Q: The target is a DUF2007 domain-containing protein from Weeksellaceae, possibly just one domain of it: MVKIFESGFLYEVEIMKSKLSSEGIESYIKNEYVNNVAVMPVNQNYILVVDESMADRAREILDRVEE

The starting design is a 79-residue minibinder: SASEYFRGMSAESLRRLWLFVRAEYREFRKDLSPSERRIVDIFLRAVDEGLDEKELRRLFRLFAFADDRLFRRILREFQ

Backbone model:
């Protein structure tokens, strides 16, 4: 599994997951804890992951958002 | 196209459009596929979180990117 997209907003990751699904690519949303120091606040970060075999195609699709 | 309409709409117009969609959602939902409903539900939840203008424009850009045909349907239904 490789990370292809990340955001602090869950809705952005959910939308990108829906886009990949429409293109026939399965993807998964994971929480990522970016701070592991015991007394520090944990920041929410959401990541979208795909199988390694789909990573290049998934990145090509999502790069179109900048067009 | 949806890209053409989106380019010509102000953030105020986009917010007003989506407020109409939210108000009419119960009837509008009947004509949507399960995947289309999922996208609209995500979008409505996000707008309810109180987005600023920059966040709202990005959200609309993501919606049009994810499902251009659905975005065009919404523009036709509520314009």
């Amino acid at each position: 599994m490789v990370k292809i997209f990340e955001s602090g907003f869950l809705y952005e990751v959910e939308i990108m997951k829906s886009k990949l699904s429409s293109e026939g690519i399965e993807s998964y949303i994971k929480n990522e804890y970016v701070n592991n120091v015991a007394v520090m606040p944990v920041n929410q970060n959401y990541i979208l992951v795909v199988d390694e075999s789909m990573a290049d195609r998934a990145r090509e699709i999502l790069d179109r958002v900048e067009e | 196209s949806a890209s053409e309409y989106f380019r010509g709409m102000s953030a105020e117009s986009l917010r007003r459009l989506w407020l109409f969609v939210r108000a009419e959602y119960r009837e509008f939902r009947k004509d949507l596929s399960p995947s289309e409903r999922r996208i609209v539900d995500i979008f409505l939840r996000a707008v309810d979180e109180g987005l600023d203008e920059k966040e709202l424009r990005r959200l609309f850009r993501l919606f049009a990117f994810a499902d251009d045909r659905l975005f065009r349907r919404i523009l036709r239904e509520f314009q």

Where do they meet?

A: The binder's helices 3 and 4 cover the target's helical stretch from Tyr11 to Lys19, reaching Phe9 in a loop and a second helix around Val65. All structures and binding changes here are computed, not measured.

Q: What's the binding verdict on p.Trp18Val in the binder?

A: Favorable: stronger predicted binding, so it becomes the incumbent, the best design so far. Neither side chain at this helix 2 position keeps contact with the target. Elsewhere, binder Glu49 gains contact with target Tyr11, while binder Phe65 loses a backbone hydrogen bond to target Lys19. The benefit is presumably indirect.

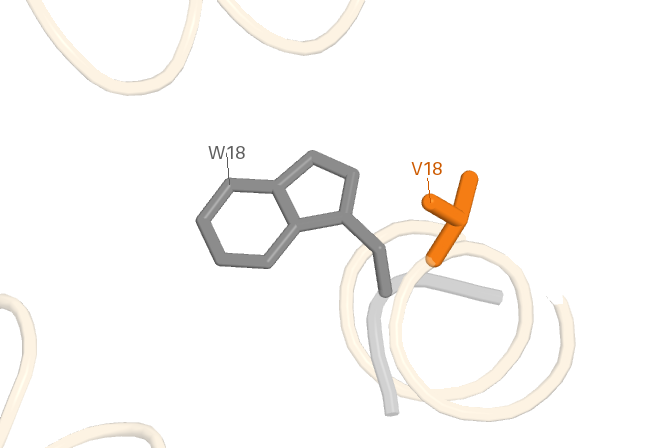
Close-up of p.Trp18Val, with the old side chain gray and the new one orange; target residues, blue in these views, are too distant to appear. The close-ups each come from a single predicted structure, whose polar contacts are dashed; some don't hold up in repeat predictions, and the text doesn't count them.

Q: Say the next round adds p.Ile39Leu. Gain, loss, or no real change?

A: A predicted gain, and it is kept. On helix 3, isoleucine only grazes target Ser18, whereas leucine rests against target Ile15, plausibly a better hydrophobic partner.

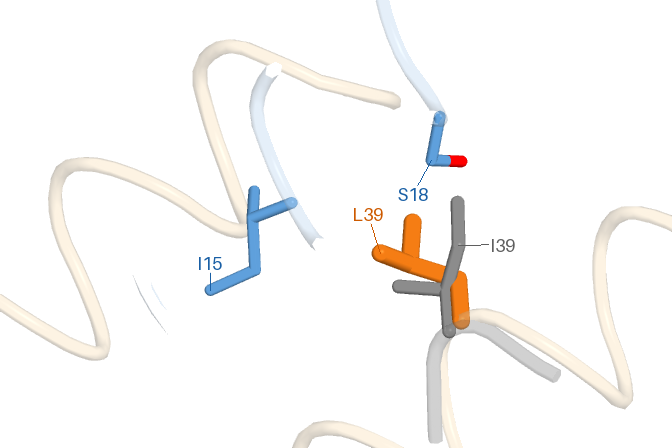
Mutation p.Ile39Leu with target Ile15 and Ser18.

Q: Does p.Phe63Tyr make this a weaker binder?

A: Yes, weaker in the model, so it is dropped. Phenylalanine on helix 4 lies against target Ile15, which tyrosine hardly reaches. The added hydroxyl may suit this nonpolar spot poorly.

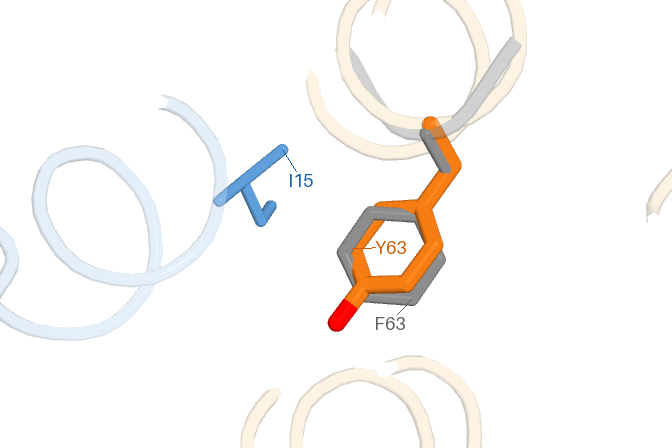
Mutation p.Phe63Tyr with target Ile15.

Q: Is the effect of p.Glu55Lys on affinity positive, negative, or null?

A: Null, as predicted, and the incumbent stays. Both side chains lean from helix 4 onto target Phe9, so the sign of the charge seems unimportant.

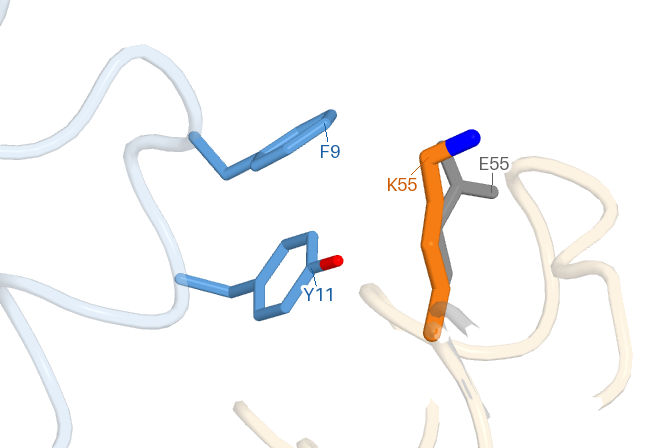
Mutation p.Glu55Lys with target Phe9 and Tyr11.

Q: What's the verdict on p.Arg61Lys + p.Phe63Leu?

A: Favorable: predicted binding strengthens, and both join the incumbent. On helix 4, Lys61 retains the salt bridge to target Glu66 and nestles against target Val65, where arginine hydrogen-bonded to the backbone. Leu63 preserves the nonpolar contact with target Ile15, and binder Phe65 regains its hydrogen bond to target Lys19. Neither mutation can be credited separately.

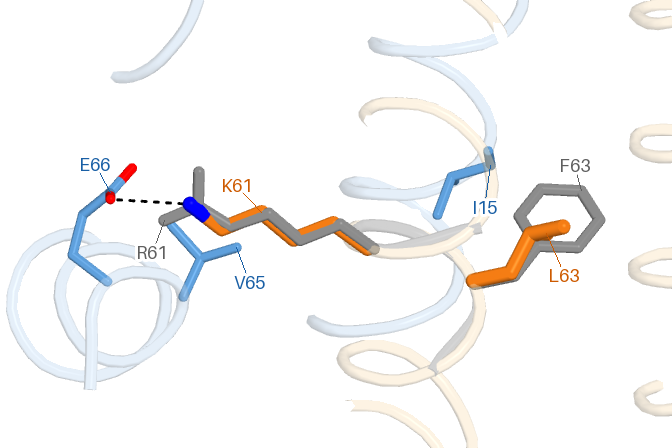
Mutations p.Arg61Lys + p.Phe63Leu with target Ile15, Val65 and Glu66.

Q: Suppose we introduce p.Ala46Leu. Gain, loss, or neither?

A: A predicted loss, so alanine stays. Leucine still touches target Tyr11 from helix 3, but binder Ile42, Glu49 and Leu51 all lose that ring. The extra bulk probably crowds out its neighbors.

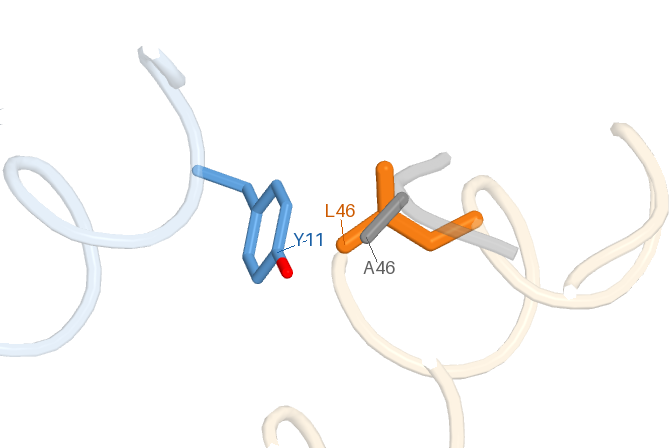
Mutation p.Ala46Leu with target Tyr11.

Q: Does p.Arg37Gln + p.Leu51Arg weaken binding?

A: Yes, by prediction, and the pair is discarded. Position 37, on helix 3, has no lasting target contact either way. In the loop, Arg51 gives up leucine's contact with target Tyr11, and binder Glu49 loses it too. Stripping hydrophobic cover from the ring is a likely cause, though the mutations aren't separated.

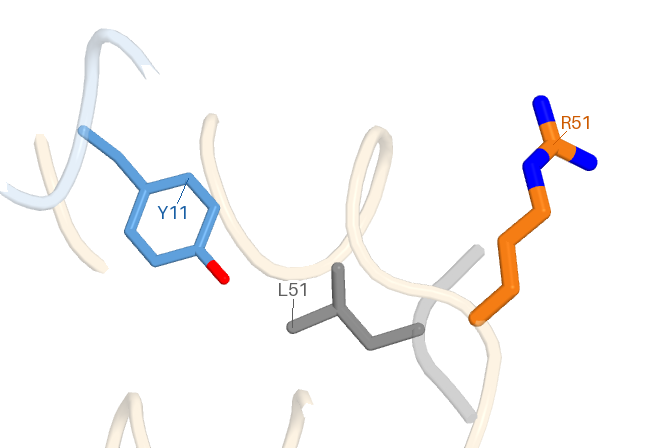
Mutation p.Leu51Arg with target Tyr11.

Q: Is p.Ile42Phe + p.Leu51Ser positive, negative, or null?

A: Negative for modelled affinity, so neither is kept. Phe42, on helix 3, meets target Tyr11, Glu14 and Ile15 as isoleucine does, but Ser51 leaves Tyr11. Binder Leu39 and Ala46 lose their contacts, and binder Arg45 its salt bridge to target Glu14. The larger ring, the smaller loop residue, or both could be responsible.

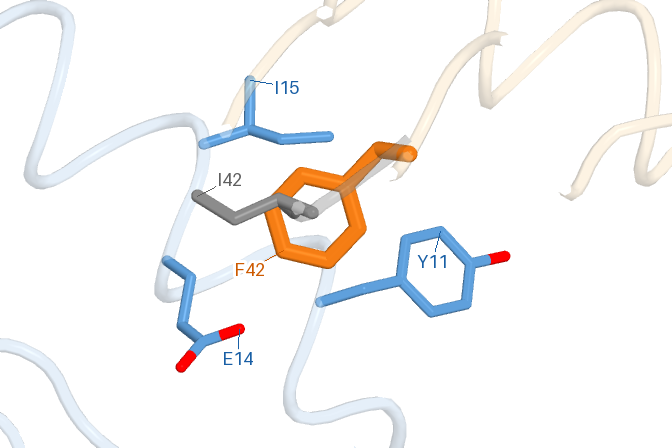
Mutation p.Ile42Phe with target Tyr11, Glu14 and Ile15.

Q: How does p.Glu49Leu + p.Phe65Ile fare?

A: Unfavorably: predicted binding weakens, and the incumbent stands. Leu49, on helix 3, keeps glutamate's contact with target Tyr11. On helix 4, Phe65 spans target Met16, Lys19, Leu62, Arg64 and Val65, while isoleucine holds only Arg64 and Val65. Binder Lys61 trades its salt bridge for backbone hydrogen bonds, and binder Leu62 picks up target Met16. I suspect the missing ring, but this pair can't establish that.

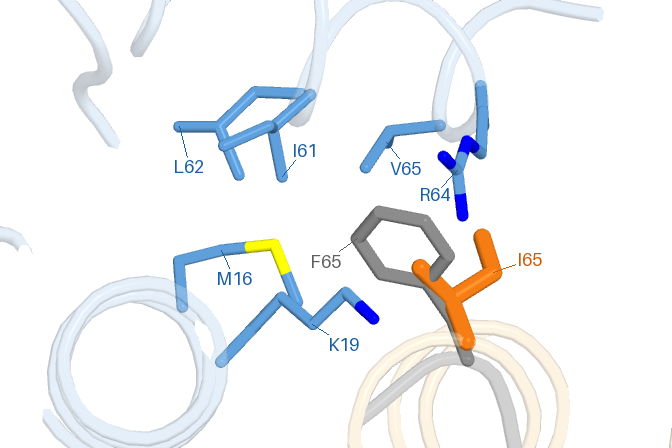
Mutation p.Phe65Ile with target Met16, Lys19, Leu62, Arg64 and Val65.

Q: Say we revert with p.Leu39Ile. Gain, loss, or no real change?

A: No real predicted change, so leucine stays. Isoleucine again leaves target Ile15 and skims Ser18. The earlier gain isn't mirrored here, so leucine's advantage may be modest or depend on its surroundings.

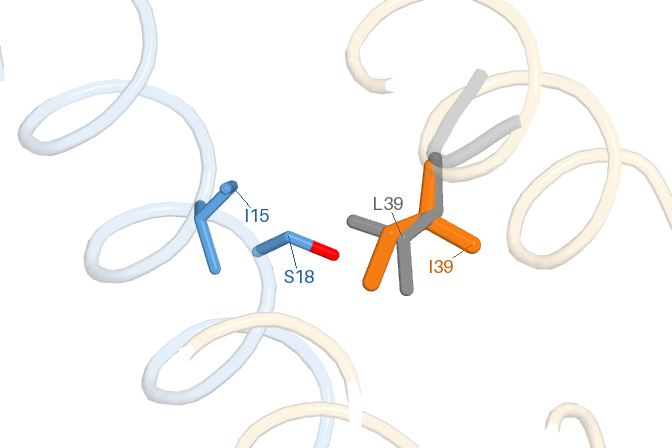
Mutation p.Leu39Ile with target Ile15 and Ser18.

Q: Does the binder's p.Leu62Ile weaken it?

A: No, computed binding is about the same, and the incumbent remains. This helix 4 position keeps target Glu12 and Ile15 and adds Met16, while binder Arg58 stops packing against Glu12. Either branched hydrophobic side chain seems to fit.

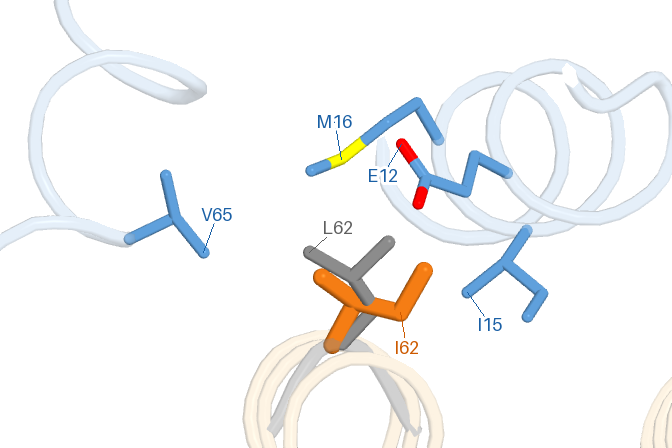
Mutation p.Leu62Ile with target Glu12, Ile15 and Met16.

Q: Is the effect of p.Glu55Leu positive, negative, or null?

A: Null in the predictions, and it isn't adopted. Leucine touches target Phe9 just as glutamate does, so a greasier side chain apparently earns nothing here.

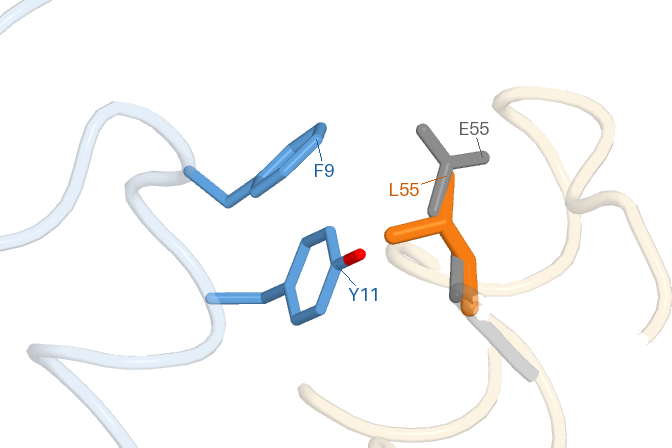
Mutation p.Glu55Leu with target Phe9 and Tyr11.

Q: What's the verdict on p.Glu55Gln?

A: Indifferent: predicted binding holds, and glutamate stays. Glutamine merely brushes target Phe9 and Tyr11, suggesting that this position's Phe9 contact contributes little.

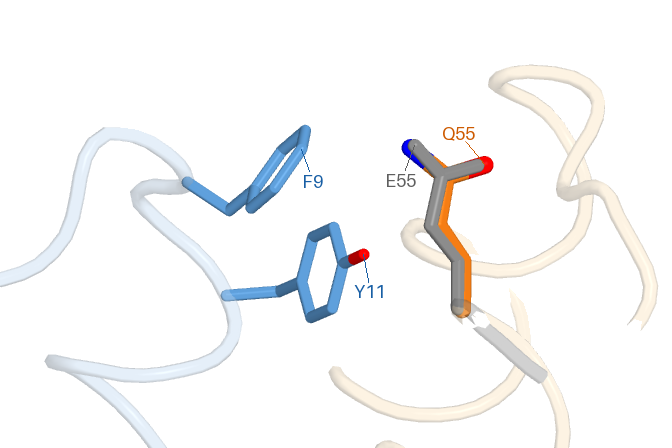
Mutation p.Glu55Gln with target Phe9 and Tyr11.

Q: Suppose we make p.Leu32Met. Gain, loss, or neither?

A: Neither, by prediction, so it is set aside. This conservative swap lies in a binder loop, where neither residue engages the target consistently.

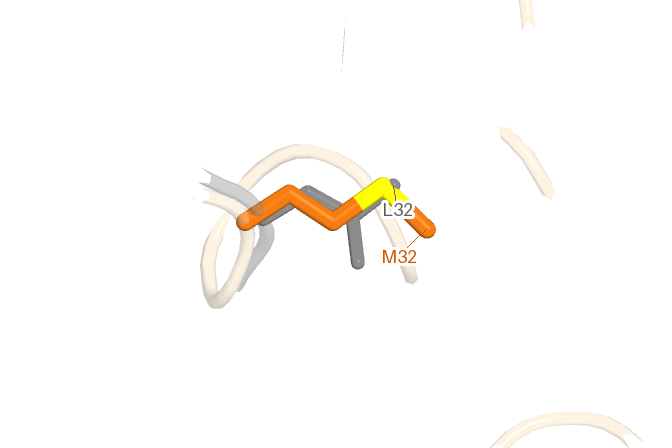
Mutation p.Leu32Met, with no target residue near enough to draw.

Q: Does p.Phe65Ile + p.Ala66Leu make a weaker binder?

A: Yes, far weaker in the model, and it is rejected. Beforehand, Phe65 makes its broad contact, and Ala66, beside it on helix 4, lightly touches target Ile15, Lys19 and Ser22. Afterward, no reliable bound arrangement emerges. The earlier Ile65 design still docks, which casts suspicion on bulk at 66.

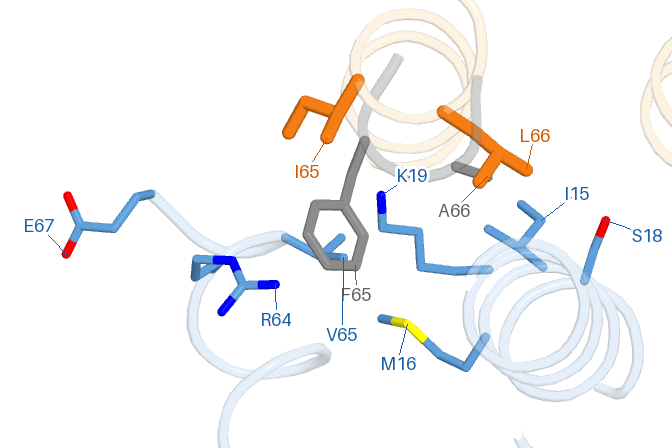
Mutations p.Phe65Ile + p.Ala66Leu with target Ile15, Met16, Lys19 and Val65.

Q: Is p.Ile42Thr positive, negative, or null for affinity?

A: Null, as modelled, and isoleucine stays. Threonine, also beta-branched, keeps target Tyr11, Glu14 and Ile15, while binder Ala66 settles against target Lys19. Shape may matter more here than being wholly nonpolar.

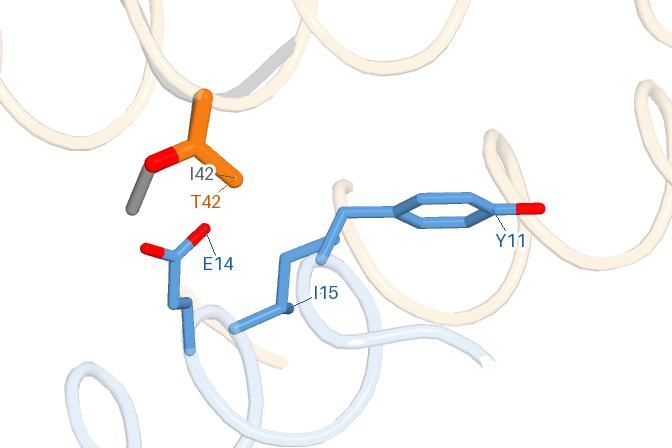
Mutation p.Ile42Thr with target Tyr11, Glu14 and Ile15.

Q: What's the binding verdict on p.Arg58Gly?

A: Indifferent: no real predicted change, and the incumbent stays. Arginine on helix 4 lies against target Glu12 and forms a salt bridge with it; glycine does neither. The bridge appears dispensable, perhaps because water competes for those charges.

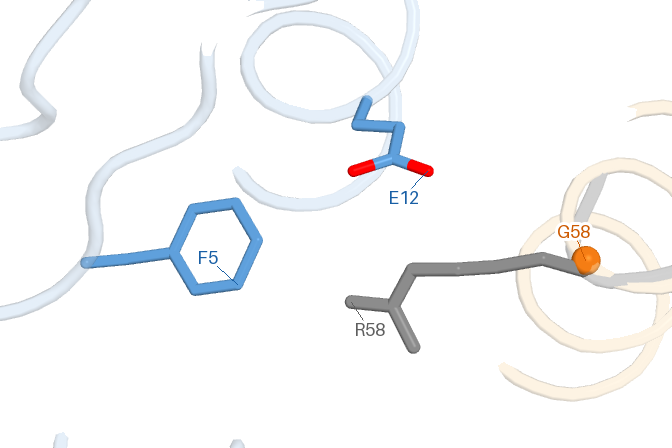
Mutation p.Arg58Gly with target Phe5 and Glu12.

Q: Say we engineer p.Ala66Phe. Gain, loss, or no real change?

A: A large predicted loss, so alanine remains. Its light contacts with target Ile15, Lys19 and Ser22 give way to a complex that can't be modelled with confidence. As a lone mutation, this supports the idea that there is little room here.

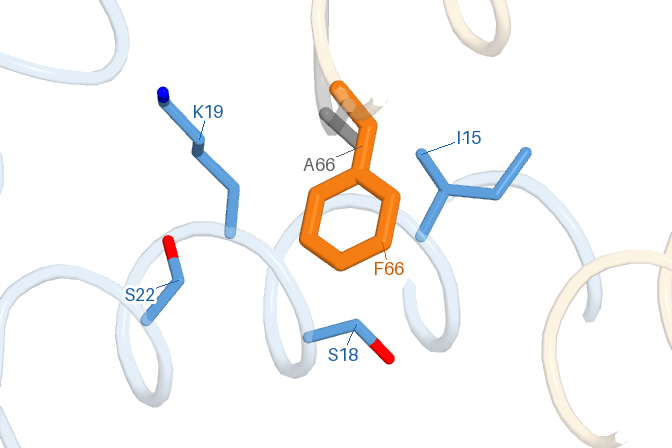
Mutation p.Ala66Phe with target Ile15, Ser18, Lys19 and Ser22.

Q: Does p.Phe65Glu weaken the binder?

A: Yes, predicted binding is weaker, and phenylalanine stays. Glutamate retains target Val65 and the backbone hydrogen bond to Lys19, but loses the ring's packing against target Met16, Lys19, Leu62 and Arg64. Binder Lys61 lets go of target Val65 and Glu66, although binder Leu62 gains target Met16. A charged side chain seems a poor substitute in this largely hydrophobic patch.

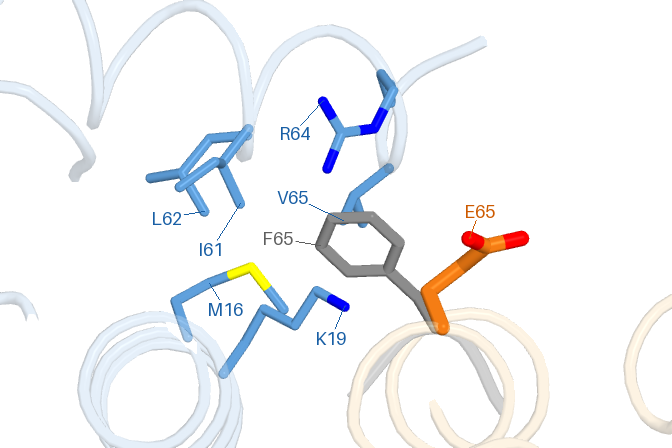
Mutation p.Phe65Glu with target Met16, Lys19, Leu62, Arg64 and Val65.

Q: Which design is best overall?

A: The one carrying p.Trp18Val + p.Ile39Leu + p.Arg61Lys + p.Phe63Leu. It is predicted to bind far better than the start, with a confidently modelled interface: SASEYFRGMSAESLRRLVLFVRAEYREFRKDLSPSERRLVDIFLRAVDEGLDEKELRRLFKLLAFADDRLFRRILREFQ

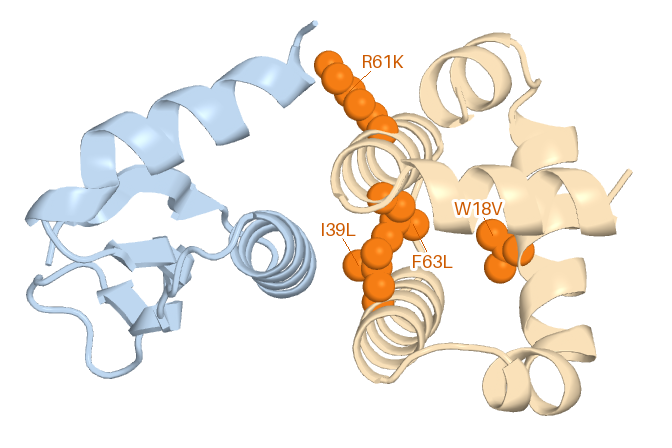
The final complex, target pale blue and binder pale orange, with side chains that differ from the start as orange spheres.

Q: What does this target want from a binder?

A: The predictions favor close nonpolar packing. Target Tyr11 is covered by binder Ile42, a small Ala46, Glu49, Leu51 and Leu59. Target Ile15 is served by Ile42 and binder leucines 39, 62 and 63. Binder Phe65 supplies an aromatic ring spanning both target helices. Binder Arg45 and Lys61 pair with target Glu14 and Glu66, though neither bridge's worth is isolated. Away from the interface, valine is favored over tryptophan at binder position 18.

Binder position 55 tolerates varied chemistry, 58 can lose its side chain, 42 accepts threonine and 62 isoleucine. The predictions argue against bulk at 46 and especially 66, tyrosine at 63 and giving up the ring at 65. Polar replacements at 51 also look unfavorable, though they appear only alongside other mutations.